The target is a head-tail connector protein from Clostridium, possibly a single domain of it. Its binding site is mostly helical, with a patch of nonpolar side chains bordered by charged ones.

Target sequence: MELKDIKEYLRLDPEDIDEDIAVSSFLSAAKSYIFTATGINTELYESLNNEAKELYNLAIKLLVSEWYSNRCVNAVHAAKLSFSLDAILTALETEYWRIKNESRNT

Starting minibinder, 63 residues: SFSRETKKAAARAAIELAYSEFGDDLGKEEVLKAVYEIFTKDDFLKGLFDRYLDALEEVLENQ

In silico complex, binder last:
């Protein structure tokens, strides 16, 4: 997922570059947040099955949407989103360990 | 591959995105249409709607 994809989701004009630095920072922070929580980085993302990729991208959109609305990268503070996000990240972490165990056994 | 509880969590997250995008006064049918739009307009998410439709309907019935 690239900056242009996030801008489309946020309904920003693709030619309007005024917020590109901030949105790019939110995207990078979201990837780091997910990596810290699950072990999945952008390289491992490419080896995920389609369902796991979709959940990863949903987590990205949740985080970027939250931080863009608040103009802040500190934490997910919306109570409604924190439980759902935690469950999604736990499922992705389980998928990470499944993949890692398959890799060791081949 | 993912558990029913994981699918319900993704459904809840999608519903919250719909409220954030379209307002929090949506009725159940309006929320489902909004989630459909969010998932189908996004090349990275469009498979989620078909996979998680049952979870979406279950979550909406229990609200």

At the start, binder F2, A13, L17, L45 and L48 cover target L55, L58 and L62, while binder E21, D42 and R51 form salt bridges with target R11, K61 and E54, respectively. All structures and binding outcomes here are computed predictions, not measurements. Each candidate makes swaps in the running best binder, initially the starting design.

## Candidate 1

Does A13V favour binding or disfavour it?

Result: It favours predicted binding. In binder helix 1, A13 touched only target L62, whereas valine also reaches target L58 and I88, probably filling this nonpolar patch better. Binder A9 also meets target S84. A13V is carried forward.

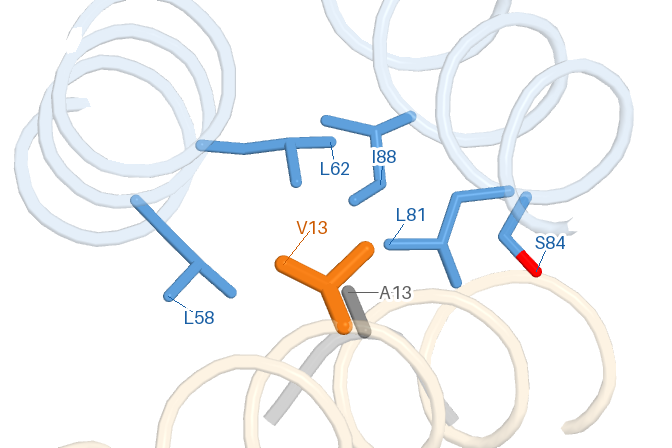
A13V near target L58, L62 and I88, with the old side chain gray, the new one orange and target residues blue. Here and below, any dashes link polar atoms that lie close in one sampled model; a bond that most other predictions lack is treated as absent in the text.

## Candidate 2

Does the V13Y/G47D variant bind more tightly or more loosely than the running best?

Result: Far more loosely, by prediction, with no reliable placement. Tyrosine may be too bulky for valine's niche. Binder loop residue G47 hydrogen-bonded through its backbone to target E54, which could repel aspartate. Either swap could be responsible.

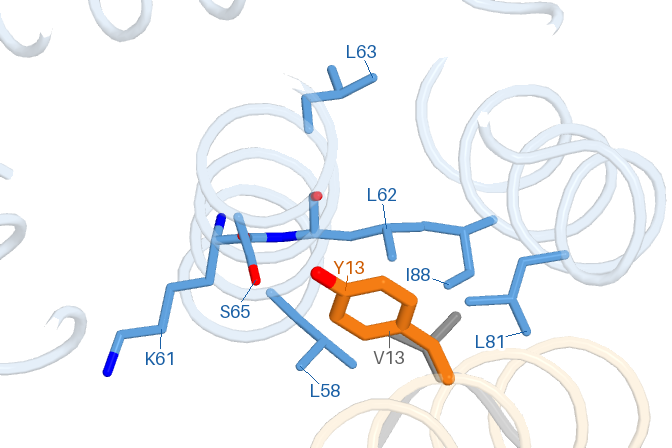
V13Y overlaid on the earlier pose, near target L58, L62 and I88.

## Candidate 3

Does F2H/L48V leave binding unchanged?

Result: No, predicted binding falls sharply, and the pose is uncertain. Binder loop residue F2 rested against target E51, A52, L55 and A91, and helix 3's L48 against target E54 and L58. A more polar ring and a shorter side chain may cover these surfaces poorly.

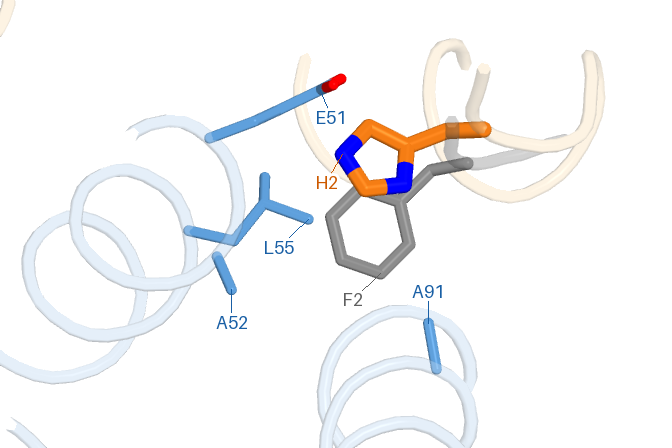
F2H overlaid on the earlier pose, near target E51, A52, L55 and A91.

## Candidate 4

What does K7M/I38S/R51I do to the interaction with the target?

Result: It greatly loosens the modelled interaction, leaving no dependable pose. Isoleucine cannot keep binder R51's salt bridge to target E54. Binder K7 and I38 only grazed the target, though serine might destabilise helix 2. The effects cannot be separated.

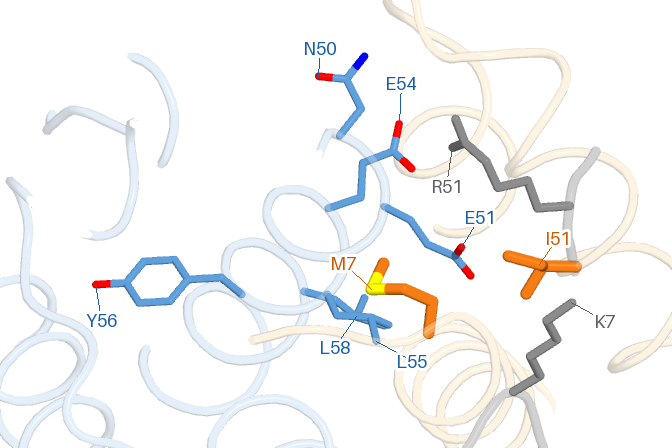
K7M and R51I overlaid on the earlier pose, near target E51 and E54.

## Candidate 5

Would D42Y make the binder hold the target any differently from the running best?

Result: Yes, much more weakly in the prediction, with no clear placement. Binder loop residue D42 formed a salt bridge with target K61. Losing that charge, or fitting in a large ring, is the likely cost.

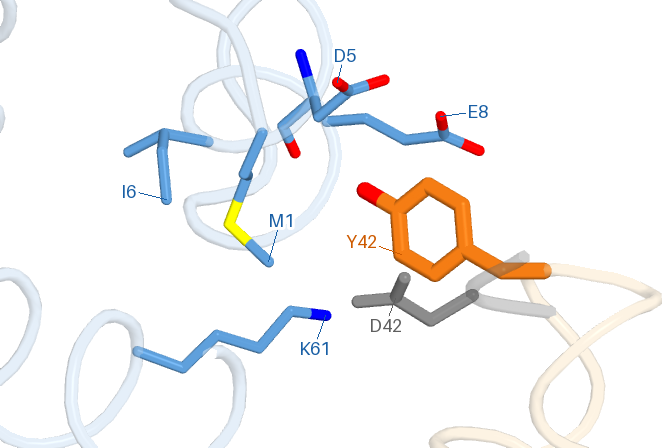
D42Y overlaid on the earlier pose, near target D5 and K61.

## Candidate 6

Does L45S/L48I favour binding or disfavour it?

Result: It favours computed binding. Binder loop residue L45 lay against target E54, N57, L58 and K61, while serine makes no lasting contact. Binder residue 48 shifts from target E54 and L58 to N50. Binder R51 gains a salt bridge to target E51, but binder F44 loses contacts. These changes do not readily explain the gain. Both swaps are carried forward.

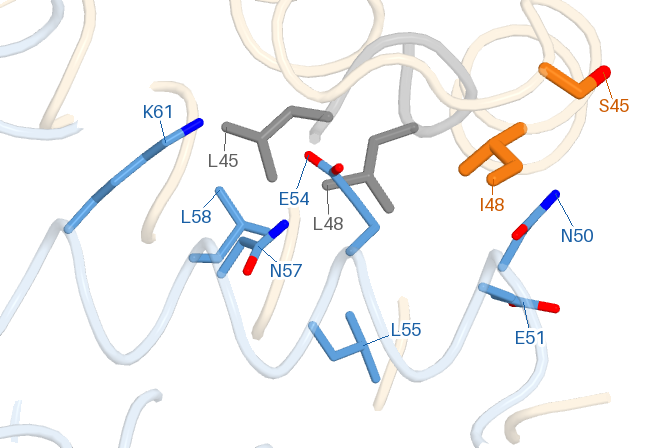
L45S and L48I near target N50, E54, N57 and L58.

## Candidate 7

Does F2S/E21G bind more tightly or more loosely than the running best?

Result: Much more loosely, the model predicts, and no trustworthy pose emerges. Serine removes the binder ring beside target L55 and A91. Glycine removes the salt bridge to target R11 and may weaken binder helix 1. Either loss could matter.

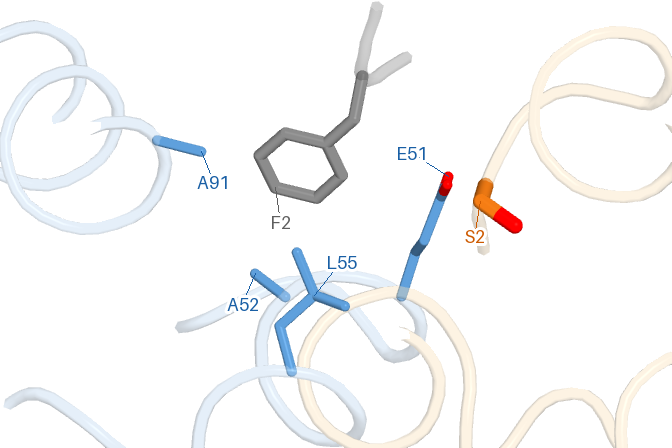
F2S overlaid on the earlier pose, near target L55 and A91.

## Candidate 8

Does A10G/F39H leave binding unchanged?

Result: No, expected binding drops steeply, with the placement unresolved. Binder A10 skimmed target L55, L58 and I88, and helix 2's F39 leaned on target E54 and L58. Glycine may loosen helix 1, and histidine may be too polar beside the leucine.

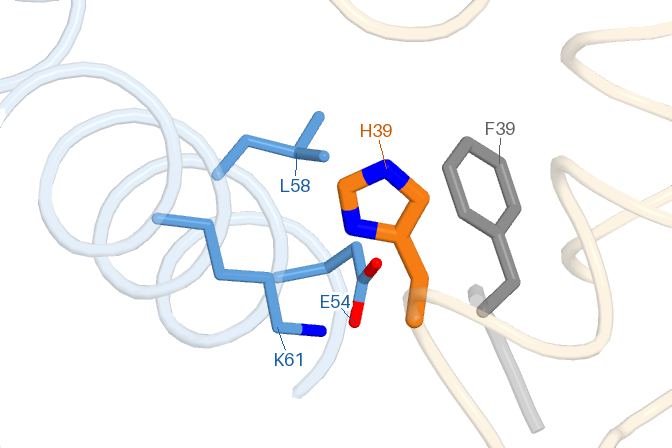
F39H overlaid on the earlier pose, near target E54, L58 and K61.

## Candidate 9

What does E21Q/F22Y/K41D do to the interaction?

Result: It tightens the predicted interaction. In binder helix 1, Q21 gives up the salt bridge to target R11 but hydrogen-bonds to target Y9's backbone and, through its own backbone, to R11. Binder Y22 rests against that arginine, which F22 only brushed.

In the binder loop, K41D trades a salt bridge with target E8 for one with target K61. Binder S20 also gains a hydrogen bond to target S65. A better polar fit may explain the gain, though no single swap can be credited. All three are carried forward.

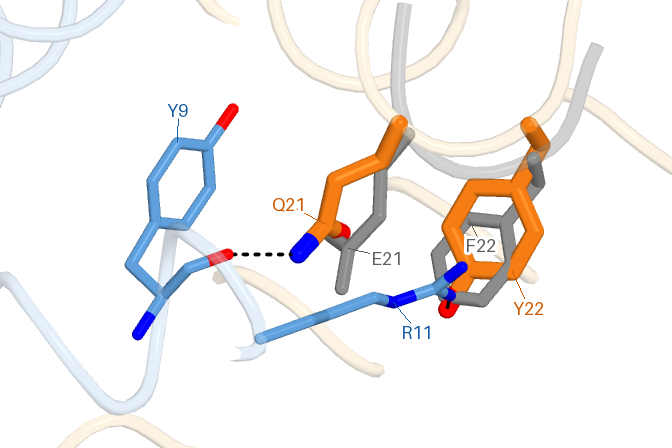
E21Q and F22Y near target Y9 and R11.

## Candidate 10

Would the L56F variant bind any differently from the running best?

Result: Yes, far more weakly, as modelled. Neither side chain at this helix 3 position keeps contact with the target. Yet binder L17 moves from target Y9 to L62, and binder S20 loses its bond to target S65. The larger ring may disturb the binder's own packing.

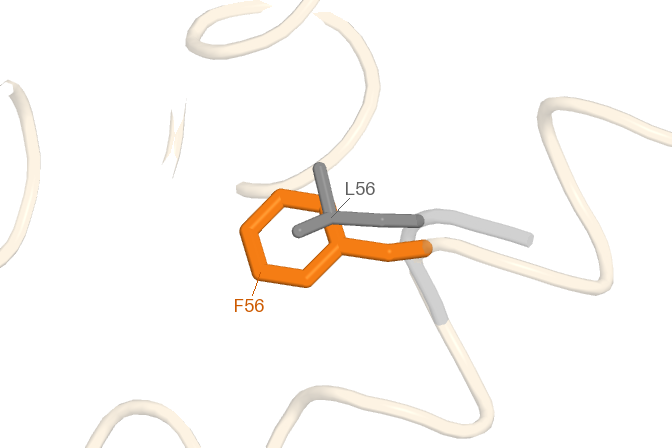
L56F, with no target residue close enough to draw.

## Candidate 11

Does K7Q/V31T/F39M favour binding or disfavour it?

Result: It disfavours predicted binding. Binder Q7 just reaches target E51, and binder residue 31 stays off the interface. Binder M39 lies against target E54, whereas F39 grazed target L58. The bond from binder S20 to target S65 disappears, which may contribute.

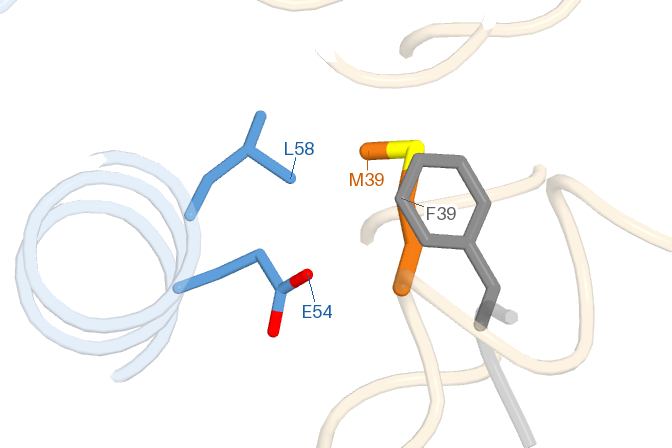
F39M near target E54 and L58.

## Candidate 12

Does F39M/L53R bind more tightly or more loosely than the running best?

Result: More loosely, by prediction. Binder residue 39 trades a glancing contact with target L58 for one with E54, while binder residue 53, in helix 3, stays off the interface. Binder L17 and S20 lose their hydrogen bonds to target Y9 and S65, suggesting a shifted fit.

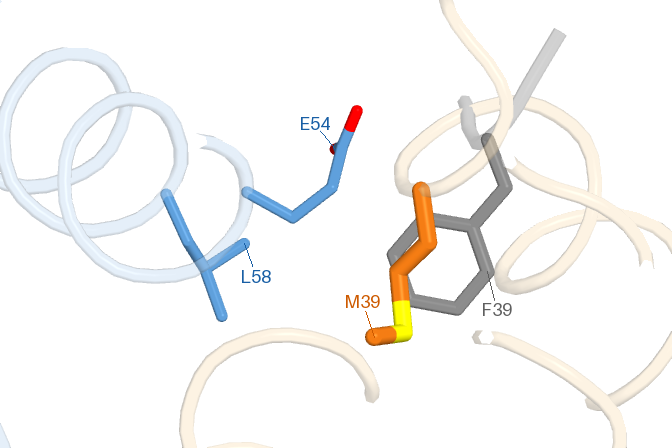
F39M beside target E54 and L58.

## Candidate 13

Does E57D leave binding unchanged?

Result: No, computed binding goes down. Neither acid at this helix 3 position holds a target contact, yet the hydrogen bonds from binder L17 and S20 are lost. Aspartate suits helices less well than glutamate, so the effect may be indirect.

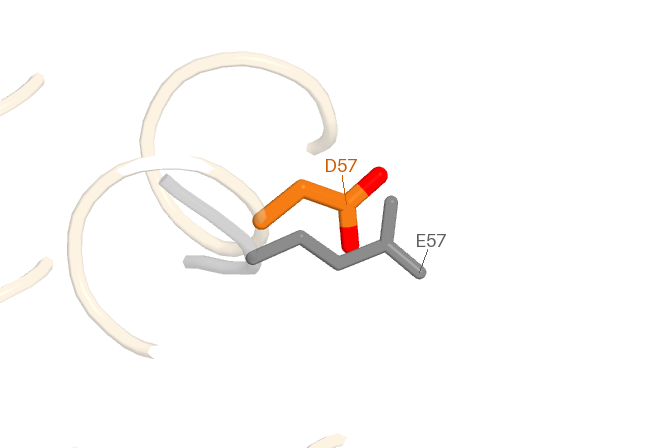
E57D, with no target residue near enough to show.

## Candidate 14

What does L53R/E57D do to the interaction?

Result: It loosens the modelled interaction. Both binder positions remain off the interface, and the contact changes resemble those of E57D alone. The effect of L53R itself remains unknown.

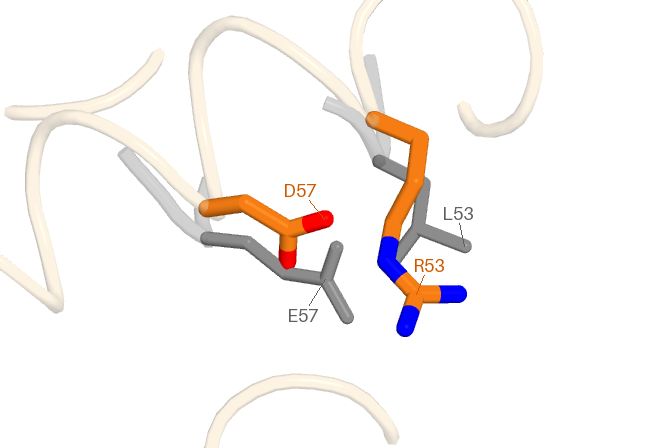
L53R and E57D, with no target residue close enough to draw.

## Candidate 15

Would the R12Q variant bind any differently from the running best?

Result: No, essentially no differently in the prediction. In binder helix 1, R12 brushed target S84, and glutamine sits more fully against it without evident benefit. The swap is not carried forward.

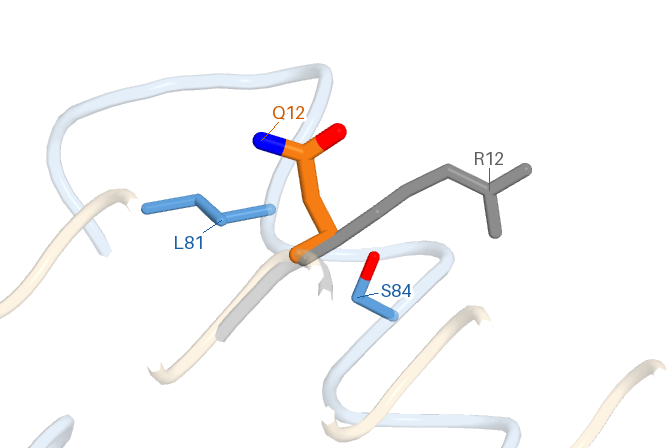
R12Q near target L81 and S84.

## Candidate 16

Does F39M alone favour binding or disfavour it?

Result: It disfavours predicted binding. Binder residue 39's light contact moves from target L58 to E54, binder L17 and S20 lose their hydrogen bonds, and binder D41 no longer lies against target K61. The rigid ring may help brace the binder, and its loss could also explain candidates 11 and 12.

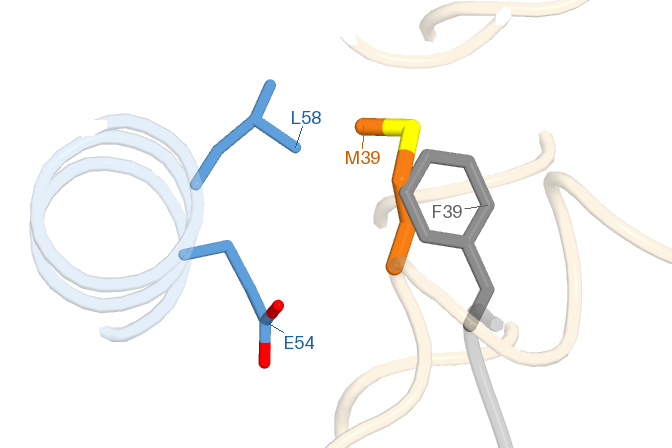
F39M with target E54 and L58.

## The overall best

Candidate 9 is the overall best. It carries A13V/E21Q/F22Y/K41D/L45S/L48I and is predicted to bind far better than the start, with a confidently modelled interface.

Final sequence: SFSRETKKAAARVAIELAYSQYGDDLGKEEVLKAVYEIFTDDDFSKGIFDRYLDALEEVLENQ

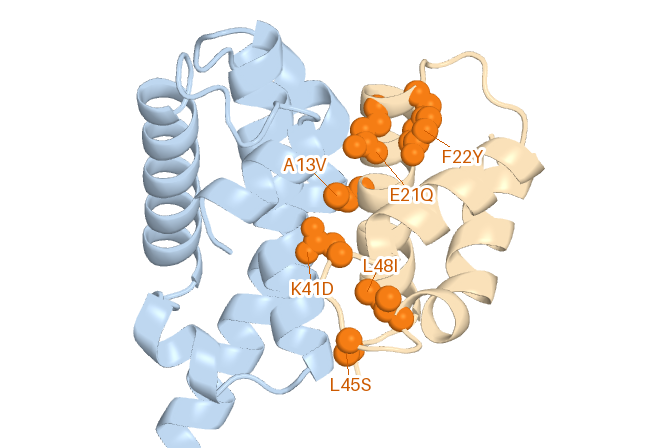
The final complex, with the target pale blue, the binder pale orange and side chains that differ from the start as orange spheres.

## What this target wants

The predictions favour nonpolar cover for the target's exposed leucines. At binder position 13, against target L58, L62 and I88, valine does better than alanine. Aromatic binder residues F2 and F44 cover target L55 and L58, respectively.

Around that patch, they favour matched polar groups: acids at binder positions 41 and 42 for target K61, and binder R51 and S45 for target E54. Binder L17, Q21 and Y22 engage target Y9 and R11, while a small hydroxyl side chain, binder S20, bonds to target S65.

They argue against the binder swaps D42Y, F39M, L56F and E57D, each unfavourable alone, even though the last two lie off the interface. A bulky ring at binder position 13, polar replacements for F2, glycine in helix 1 and loss of R51 also look risky, although these appear only alongside other swaps.